# A nanobody against CbpM, mutation by mutation

The target was the chaperone modulatory protein CbpM from Rhodospirillales. The site was mostly helical, with one stretch mixing acidic and hydrophobic side chains and another rich in arginine.

Target sequence: MDRNDMDQHGARWRTEEVLATCRRVSSAQLTVWVERHWLRPRHEGTGFVFSAADMARLELICDLREDLALDDEAMPVVLSLLDTVYGLRRRLRVLAEAIGDLPPEARYLLQDELRKREEKEE

Starting binder, a nanobody of 118 residues: QVQLVESGGGLVQPGGSLRLSCAASGFALGYYYTTWVRQAPGKGPEWIAVIDMDGFIYRTDSTKGRFTISRDNAKNTLYLQMTSLKPEDTALYYCAKLSMINFSKYYRGPGTQVTVSS

In silico complex, binder last:
């Protein structure tokens, strides 16, 4: 799922609501994680606004720390890898949808061309 | 407040169909692995199917393709379409939000009863 699609539904959490919802993070920790760019909430007025995507990422960070004992040095590496994987999957989904929207004749020609290129690499 | 509420269960005759719904609140379904699980009396939980953040579906062979999981992100609702129902499908069906890194760690709803009997 494209994370931007979920943000378009307008769900929003202020910092105090985040802390009330997620008892696994302290105010101090949340501040540090935002400063380290592990979370990138939007700044509005005097504070931060967390999206549904931000809340899921917060939960992920908590799970990684609790279930895998992931330390602060490894956290940005793992988060970066996960971002890359989901970015690639999103791009593949978009490409697949675009191909599916092609007229049957164009889709056949594309499939035939792809088969030829796979045979050439053999 | 995180909440999952299942509906659509009931009594159905063998060969019938049902569509179960799972309404989520307090979180957006599309950012998590989500699943349908069933539990018959006296048995352990049995995963039916999982749908991931990108819409990829992972299912077990136990239902032999008779059950289809889907998600509507706009309605924040997970579905289970069941067809060709058999008496052995009788169970409490519930949806769950899974931990991204430990599928044994999950939050579930109270479930909806499906009873297949003539």
């Amino acid at each position: 799922m494209d994370r931007n699609d979920m943000d378009q539904h307008g769900a929003r959490w202020r910092t105090e609501e985040v802390l009330a919802t997620c008892r696994r993070v302290s105010s101090a920790q949340l501040t540090v994680w935002v400063e380290r760019h592990w979370l990138r909430p939007r700044h509005e007025g005097t504070g931060f606004v967390f999206s549904a995507a931000d809340m899921a990422r917060l939960e992920l960070i908590c799970d990684l720390r609790e279930d895998l004992a992931l330390d602060d040095e490894a956290m940005p590496v793992v988060l970066s890898l996960l971002d890359t994987v989901y970015g690639l999957r999103r791009r593949l989904r978009v490409l697949a949808e675009a191909i599916g929207d092609l007229p049957p004749e164009a889709r056949y020609l594309l499939q035939d061309e792809l088969r030829k290129r796979e045979e050439k690499e053999e | 407040q995180v909440q999952l509420v299942e509906s659509g269960g009931g009594l159905v005759q063998p060969g019938g169909s049902l569509r179960l719904s799972c309404a989520a609140s307090g979180f957006a379904l599309g950012y998590y692995y989500t699943t349908w699980v069933r539990q018959a009396p006296g048995k352990g939980p049995e995963w039916i199917a999982v749908i991931d953040m990108d819409g990829f579906i992972y299912r077990t062979d136990s239902t032999k393709g008779r059950f289809t999981i889907s998600r509507d992100n706009a309605k924040n609702t997970l579905y289970l379409q069941m067809t060709s129902l058999k008496p052995e499908d009788t169970a409490l069906y519930y949806c769950a939000k899974l931990s991204m890194i430990n599928f044994s760690k999950y939050y579930r709803g109270p479930g909806t009863q499906v009873t297949v009997s003539s």

All structures and binding effects described here were computed, not measured. Residues are numbered sequentially along each chain, without an antibody scheme. A script made each mutant from the baseline, meaning the best design so far.

## CDR3 and CDR1 along the acidic helix

I101N changed a CDR3 isoleucine that lay against target D63, L64, D67 and L68. The prediction was a large loss in affinity. The mutant could not be placed reliably on the target, perhaps because a polar amide suited the two leucines poorly.

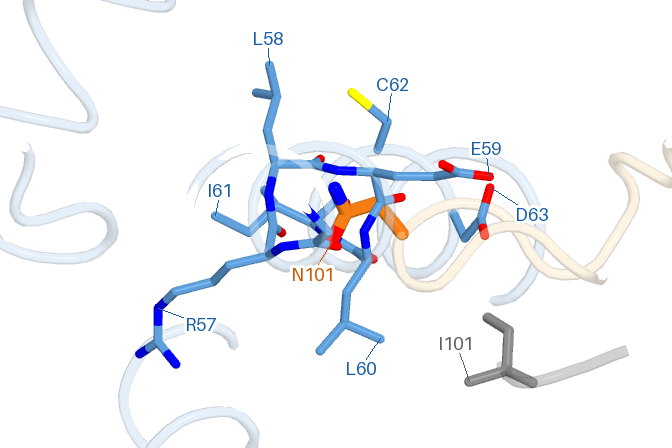
I101N laid onto the baseline pose, with the old side chain gray, the new one orange and target residues, including L60 and D63, blue. Here and below, any dashes link polar atoms that lie close in one sampled model; only those that persist from model to model count as bonds in the text.

Y31R replaced a CDR1 tyrosine that touched target R3, M6, A52, A53 and A56 and hydrogen-bonded to the R3 backbone. With it, the binder ranked below the baseline in predicted affinity. No trustworthy pose emerged; a charged, flexible arginine was probably a poor match for this largely nonpolar patch.

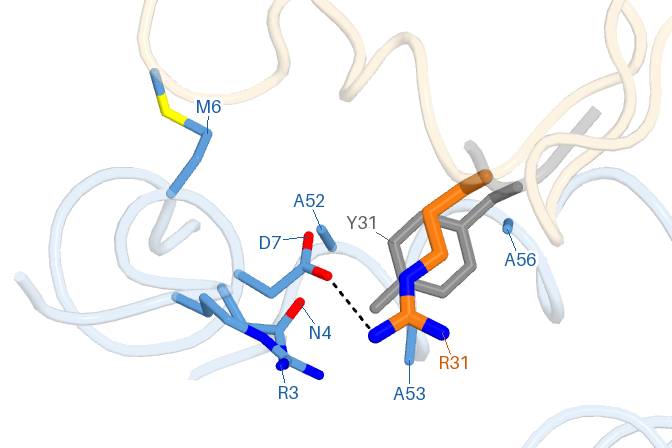
Y31R near target R3, M6, A52, A53 and A56.

## Charged surfaces facing CDR2 and CDR3

F56Y added a hydroxyl to a CDR2 ring that rested on target R89. Predicted affinity stayed about the same. The tyrosine made no lasting contact, which suggested that this packing was dispensable in the starting design.

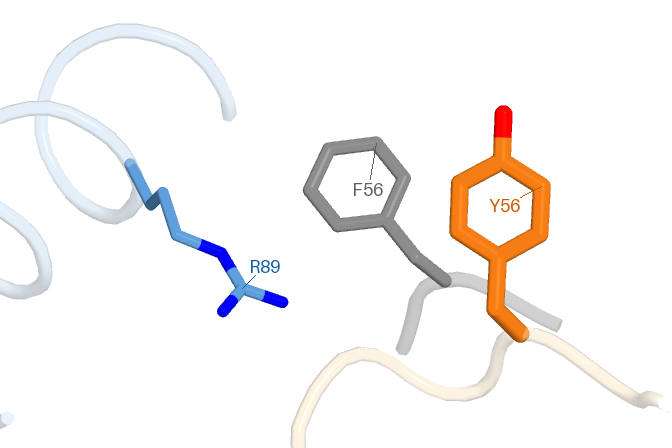
F56Y beside target R89.

D52G removed a CDR2 aspartate that formed a salt bridge with target R89. Carrying it, the nanobody was predicted to bind much like the baseline. Glycine had no steady partner on the target, and the contacts did not explain why losing the bridge cost so little.

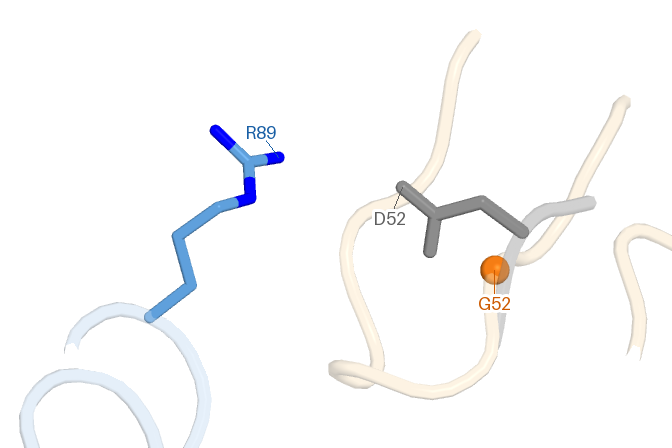
D52G beside target R89.

K105E reversed the charge of a CDR3 lysine that paired with target D63, E66 and D67 but also sat near the positive R24. The mutant was computed to bind about as well. The glutamate made no stable contact, while binder Y106 gained packing and a hydrogen bond with target D63, possibly offsetting the lost salt bridges.

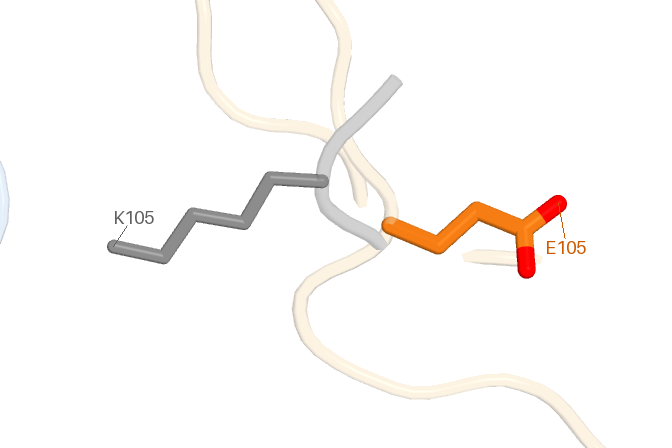
K105E, with the old binder laid onto the new pose and no target residue close enough to draw.

S99D replaced a CDR3 serine that hydrogen-bonded to target D63. Modelled with the target, this mutant seemed a much weaker binder. It had no dependable pose, plausibly because the new carboxylate was repelled by the acidic helix.

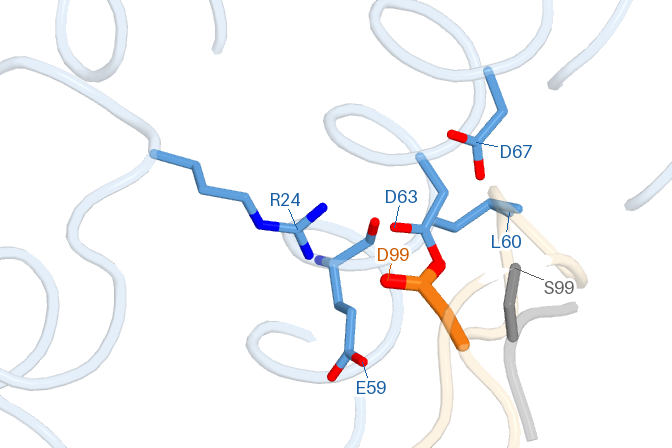
S99D laid onto the baseline pose, near target E59, D63 and D67.

D54Q exchanged a CDR2 aspartate that packed against target R89 and formed a salt bridge with it. The prediction was a gain in affinity, and D54Q entered the baseline. Glutamine hydrogen-bonded to target R89, lay against R89 and R90, and made a backbone hydrogen bond with R93. Engaging more of the arginine cluster apparently outweighed the lost charge pair.

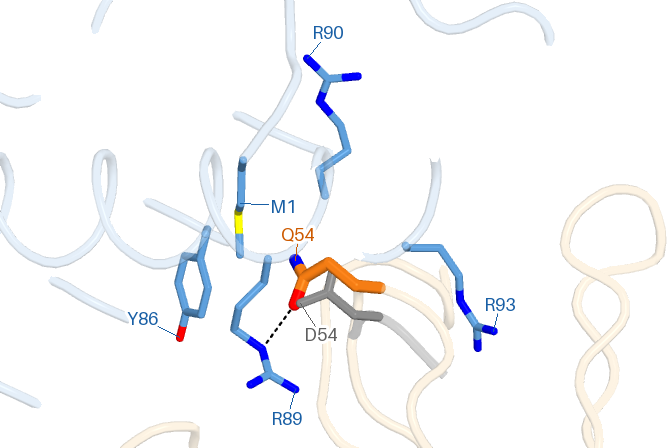
D54Q among target Y86, R89, R90 and R93.

## CDR3 around target D63

S99N put an amide in place of the serine that hydrogen-bonded to target D63. The binder ranked above the baseline in predicted affinity, so S99N was kept alongside D54Q. Asparagine hydrogen-bonded to both target D63 and D67. Binder M100 gained contact with target D63, and binder N102 with D67, although CDR3 lost its packing on target Y86 and L68. Asparagine is about the size of aspartate, so the contrast with S99D pointed to the value of a neutral hydrogen-bond donor.

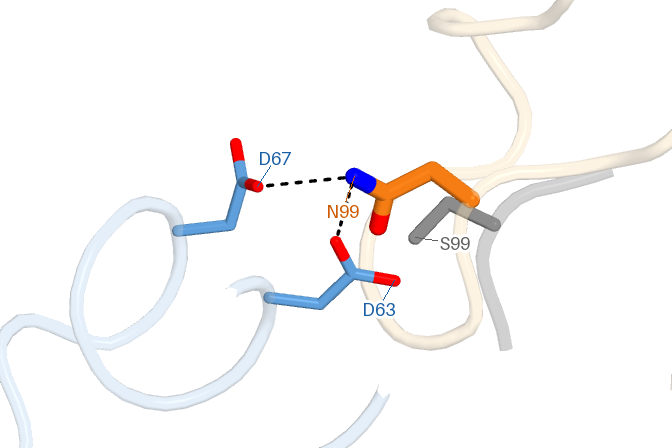
S99N beside target D63 and D67.

N99Y swapped that asparagine, with its hydrogen bonds to target D63 and D67, for a large aromatic residue. Carrying it, the nanobody was predicted to be a far weaker binder. Tyrosine only grazed target R24 and D63. Binder M100, N102 and K105 lost packing on the acidic helix, though I101 regained target L68. The ring was probably too bulky to take over the amide's role.

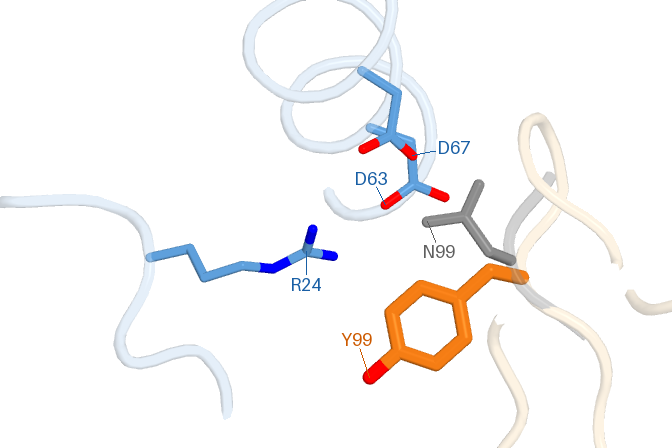
N99Y near target R24, D63 and D67.

M100Y replaced a CDR3 methionine that touched target L60 and D63 and made a backbone hydrogen bond with D63. The mutant was computed to bind better, and the baseline became D54Q/S99N/M100Y. Tyrosine kept those contacts and also reached target E59, so its broad ring probably covered more of the helix.

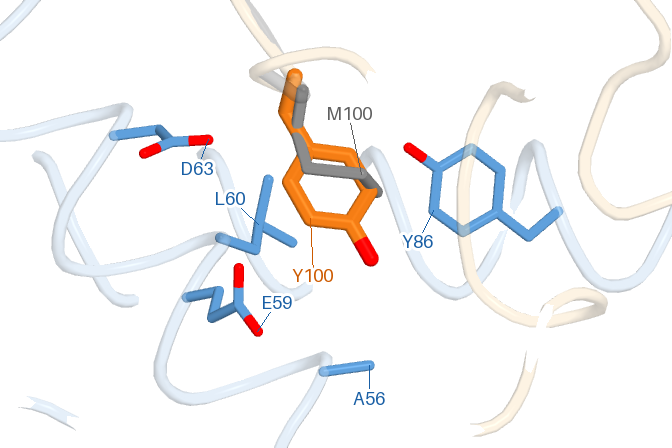
M100Y near target E59, L60 and D63.

## Nonpolar contacts of CDR1 and CDR3

Y31V shortened the CDR1 tyrosine, which now lay over target A52, A53 and A56. In the modelled complex, this mutant seemed a much weaker binder. Valine touched target M6 and A56 but missed A52 and A53, while binder A28 picked up target M6. Together with Y31R, this suggested that the alanine patch needed a broad ring, and that hydrophobicity alone was not enough.

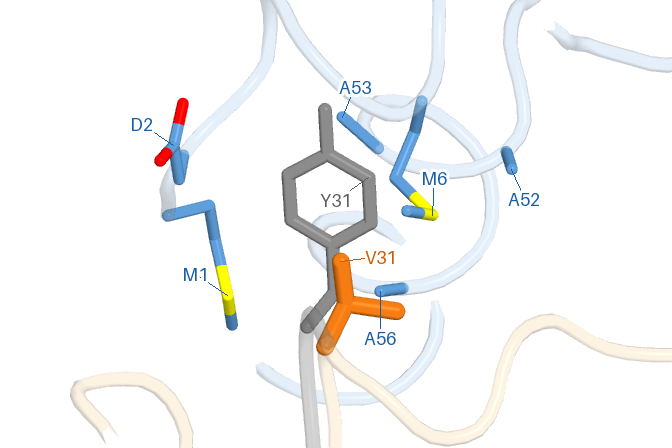
Y31V near target M6, A52, A53 and A56.

I101V trimmed one carbon from the CDR3 isoleucine that sat against target D63, L64 and D67. The prediction showed no real difference, and isoleucine stayed. Valine touched the same residues, presumably because it preserved the branched, nonpolar shape.

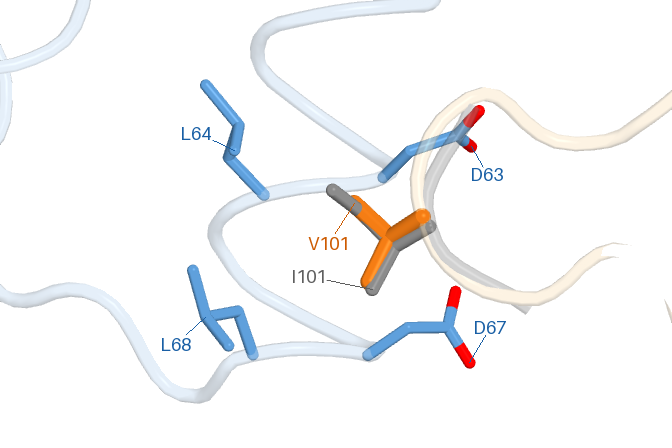
I101V near target D63, L64, D67 and L68.

## CDR2 around target R89

Y58N replaced a CDR2 tyrosine that hydrogen-bonded to target R89 in this baseline. The binder ranked alongside the baseline in predicted affinity, and the mutation was not kept. Asparagine made no persistent contact, so that hydrogen bond probably contributed little.

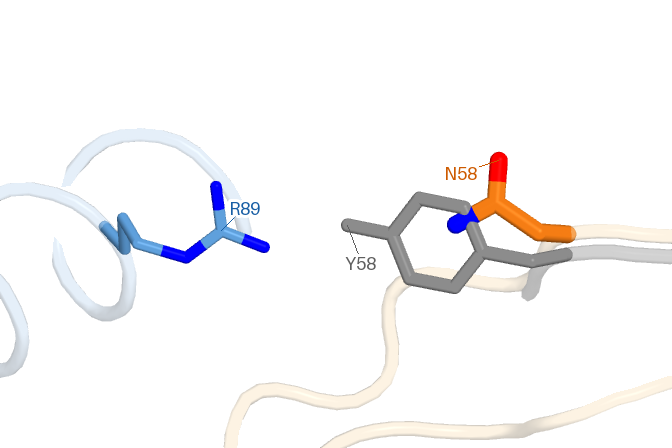
Y58N beside target R89.

D52A removed the CDR2 carboxylate that still paired with target R89. Predicted affinity went down. Alanine held no contact, the pose shifted, binder Q54 lost its hydrogen bond to target R89 and its packing on R90, and binder F56 came off R89. The aspartate may have helped position the loop in this baseline. D52G had been tolerated, but both the replacement and the baseline differed, so the cause of the contrast remained open.

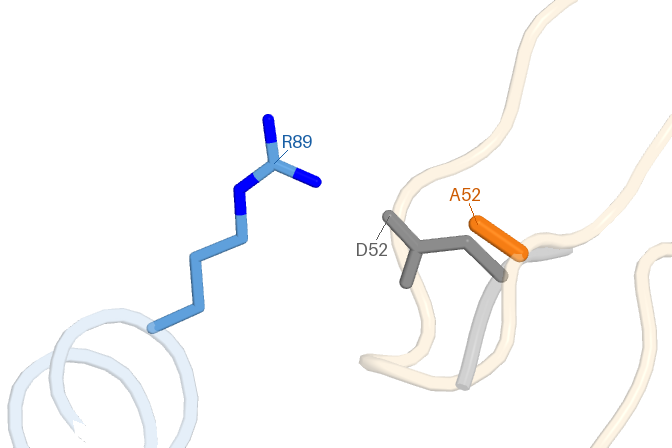
D52A beside target R89.

## CDR3 against target L64

I101K put a positive charge where isoleucine met target D63, L64 and D67. Carrying it, the nanobody was expected to bind far more weakly than the baseline. No reliable pose was found. The nearby aspartates might seem to invite a lysine, but nonpolar packing on target L64 probably mattered more.

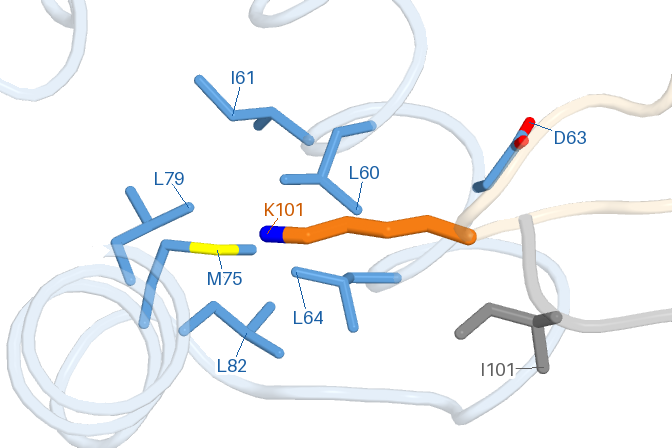
I101K laid onto the baseline pose, near target L60, D63, L64 and L79.

I101Q placed a neutral amide at the same position, where isoleucine packed against target D63, L64 and D67. The mutant was computed to bind far worse, and again its placement was uncertain. Asparagine, lysine and glutamine had all fared badly where valine had not, which implicated polarity more than any particular length or charge.

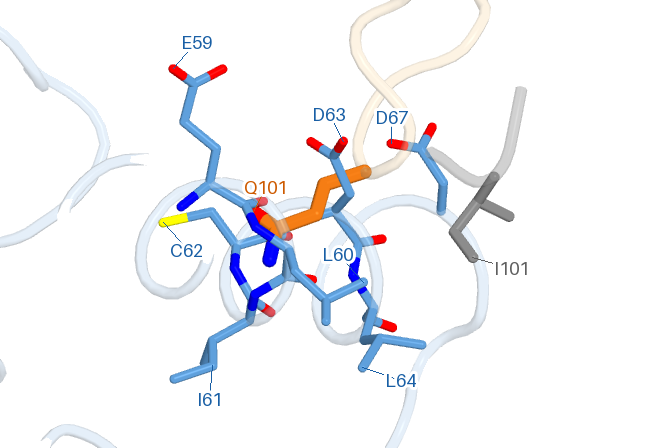
I101Q laid onto the baseline pose, near target L60, D63, L64 and D67.

## CDR2 against target R89 and R93

F56N replaced the CDR2 phenylalanine, which by now rested on both target R89 and R93. Modelled in complex, the mutant seemed a weaker binder. Asparagine found no steady partner, binder D52 lost its salt bridge, and binder M53 and Q54 lost packing on target Y86 and R90, respectively. Since tyrosine had been tolerated earlier without a lasting contact, a ring here may have served mainly to support the loop.

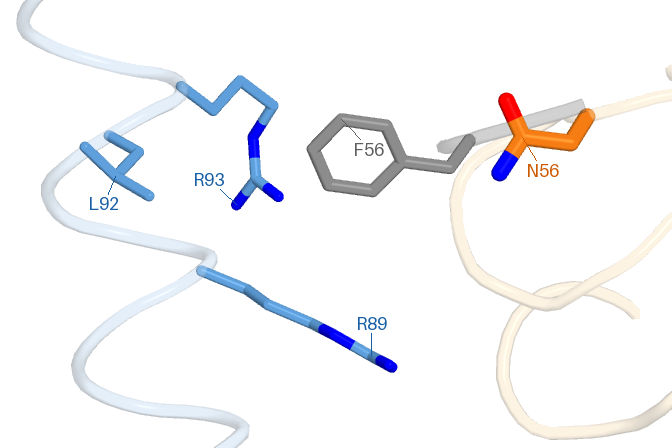
F56N near target R89, L92 and R93.

## The whole interface

The best design was D54Q/S99N/M100Y, which had a confidently modelled interface and was predicted to bind far better than the starting nanobody.

Final sequence: QVQLVESGGGLVQPGGSLRLSCAASGFALGYYYTTWVRQAPGKGPEWIAVIDMQGFIYRTDSTKGRFTISRDNAKNTLYLQMTSLKPEDTALYYCAKLNYINFSKYYRGPGTQVTVSS

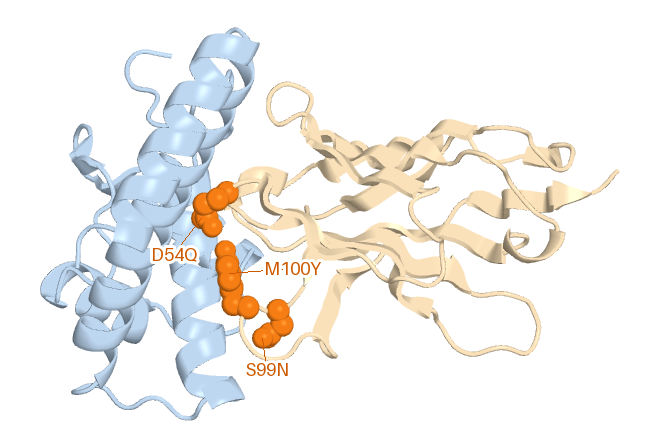
The final complex, with the target pale blue, the binder pale orange and the D54Q/S99N/M100Y side chains as orange spheres.

Along the target's acidic helix, the predictions favored nonpolar packing combined with compact hydrogen-bond donors. In the binder, this meant tyrosine at 31 over the alanine patch, asparagine at 99, tyrosine at 100, and isoleucine or valine at 101. Binder Y32 and K97 also engaged target E59 but were never varied.

At the arginine-rich helix, the predictions favored glutamine at binder position 54, supported by aspartate at 52 and an aromatic ring at 56. Binder positions 58 and 105 each tolerated the one replacement tried. The predictions argued against polar residues at 101, an acid or a bulky ring at 99, and arginine or valine at 31. Although the site was highly charged, matching charges alone was a poor guide to predicted affinity.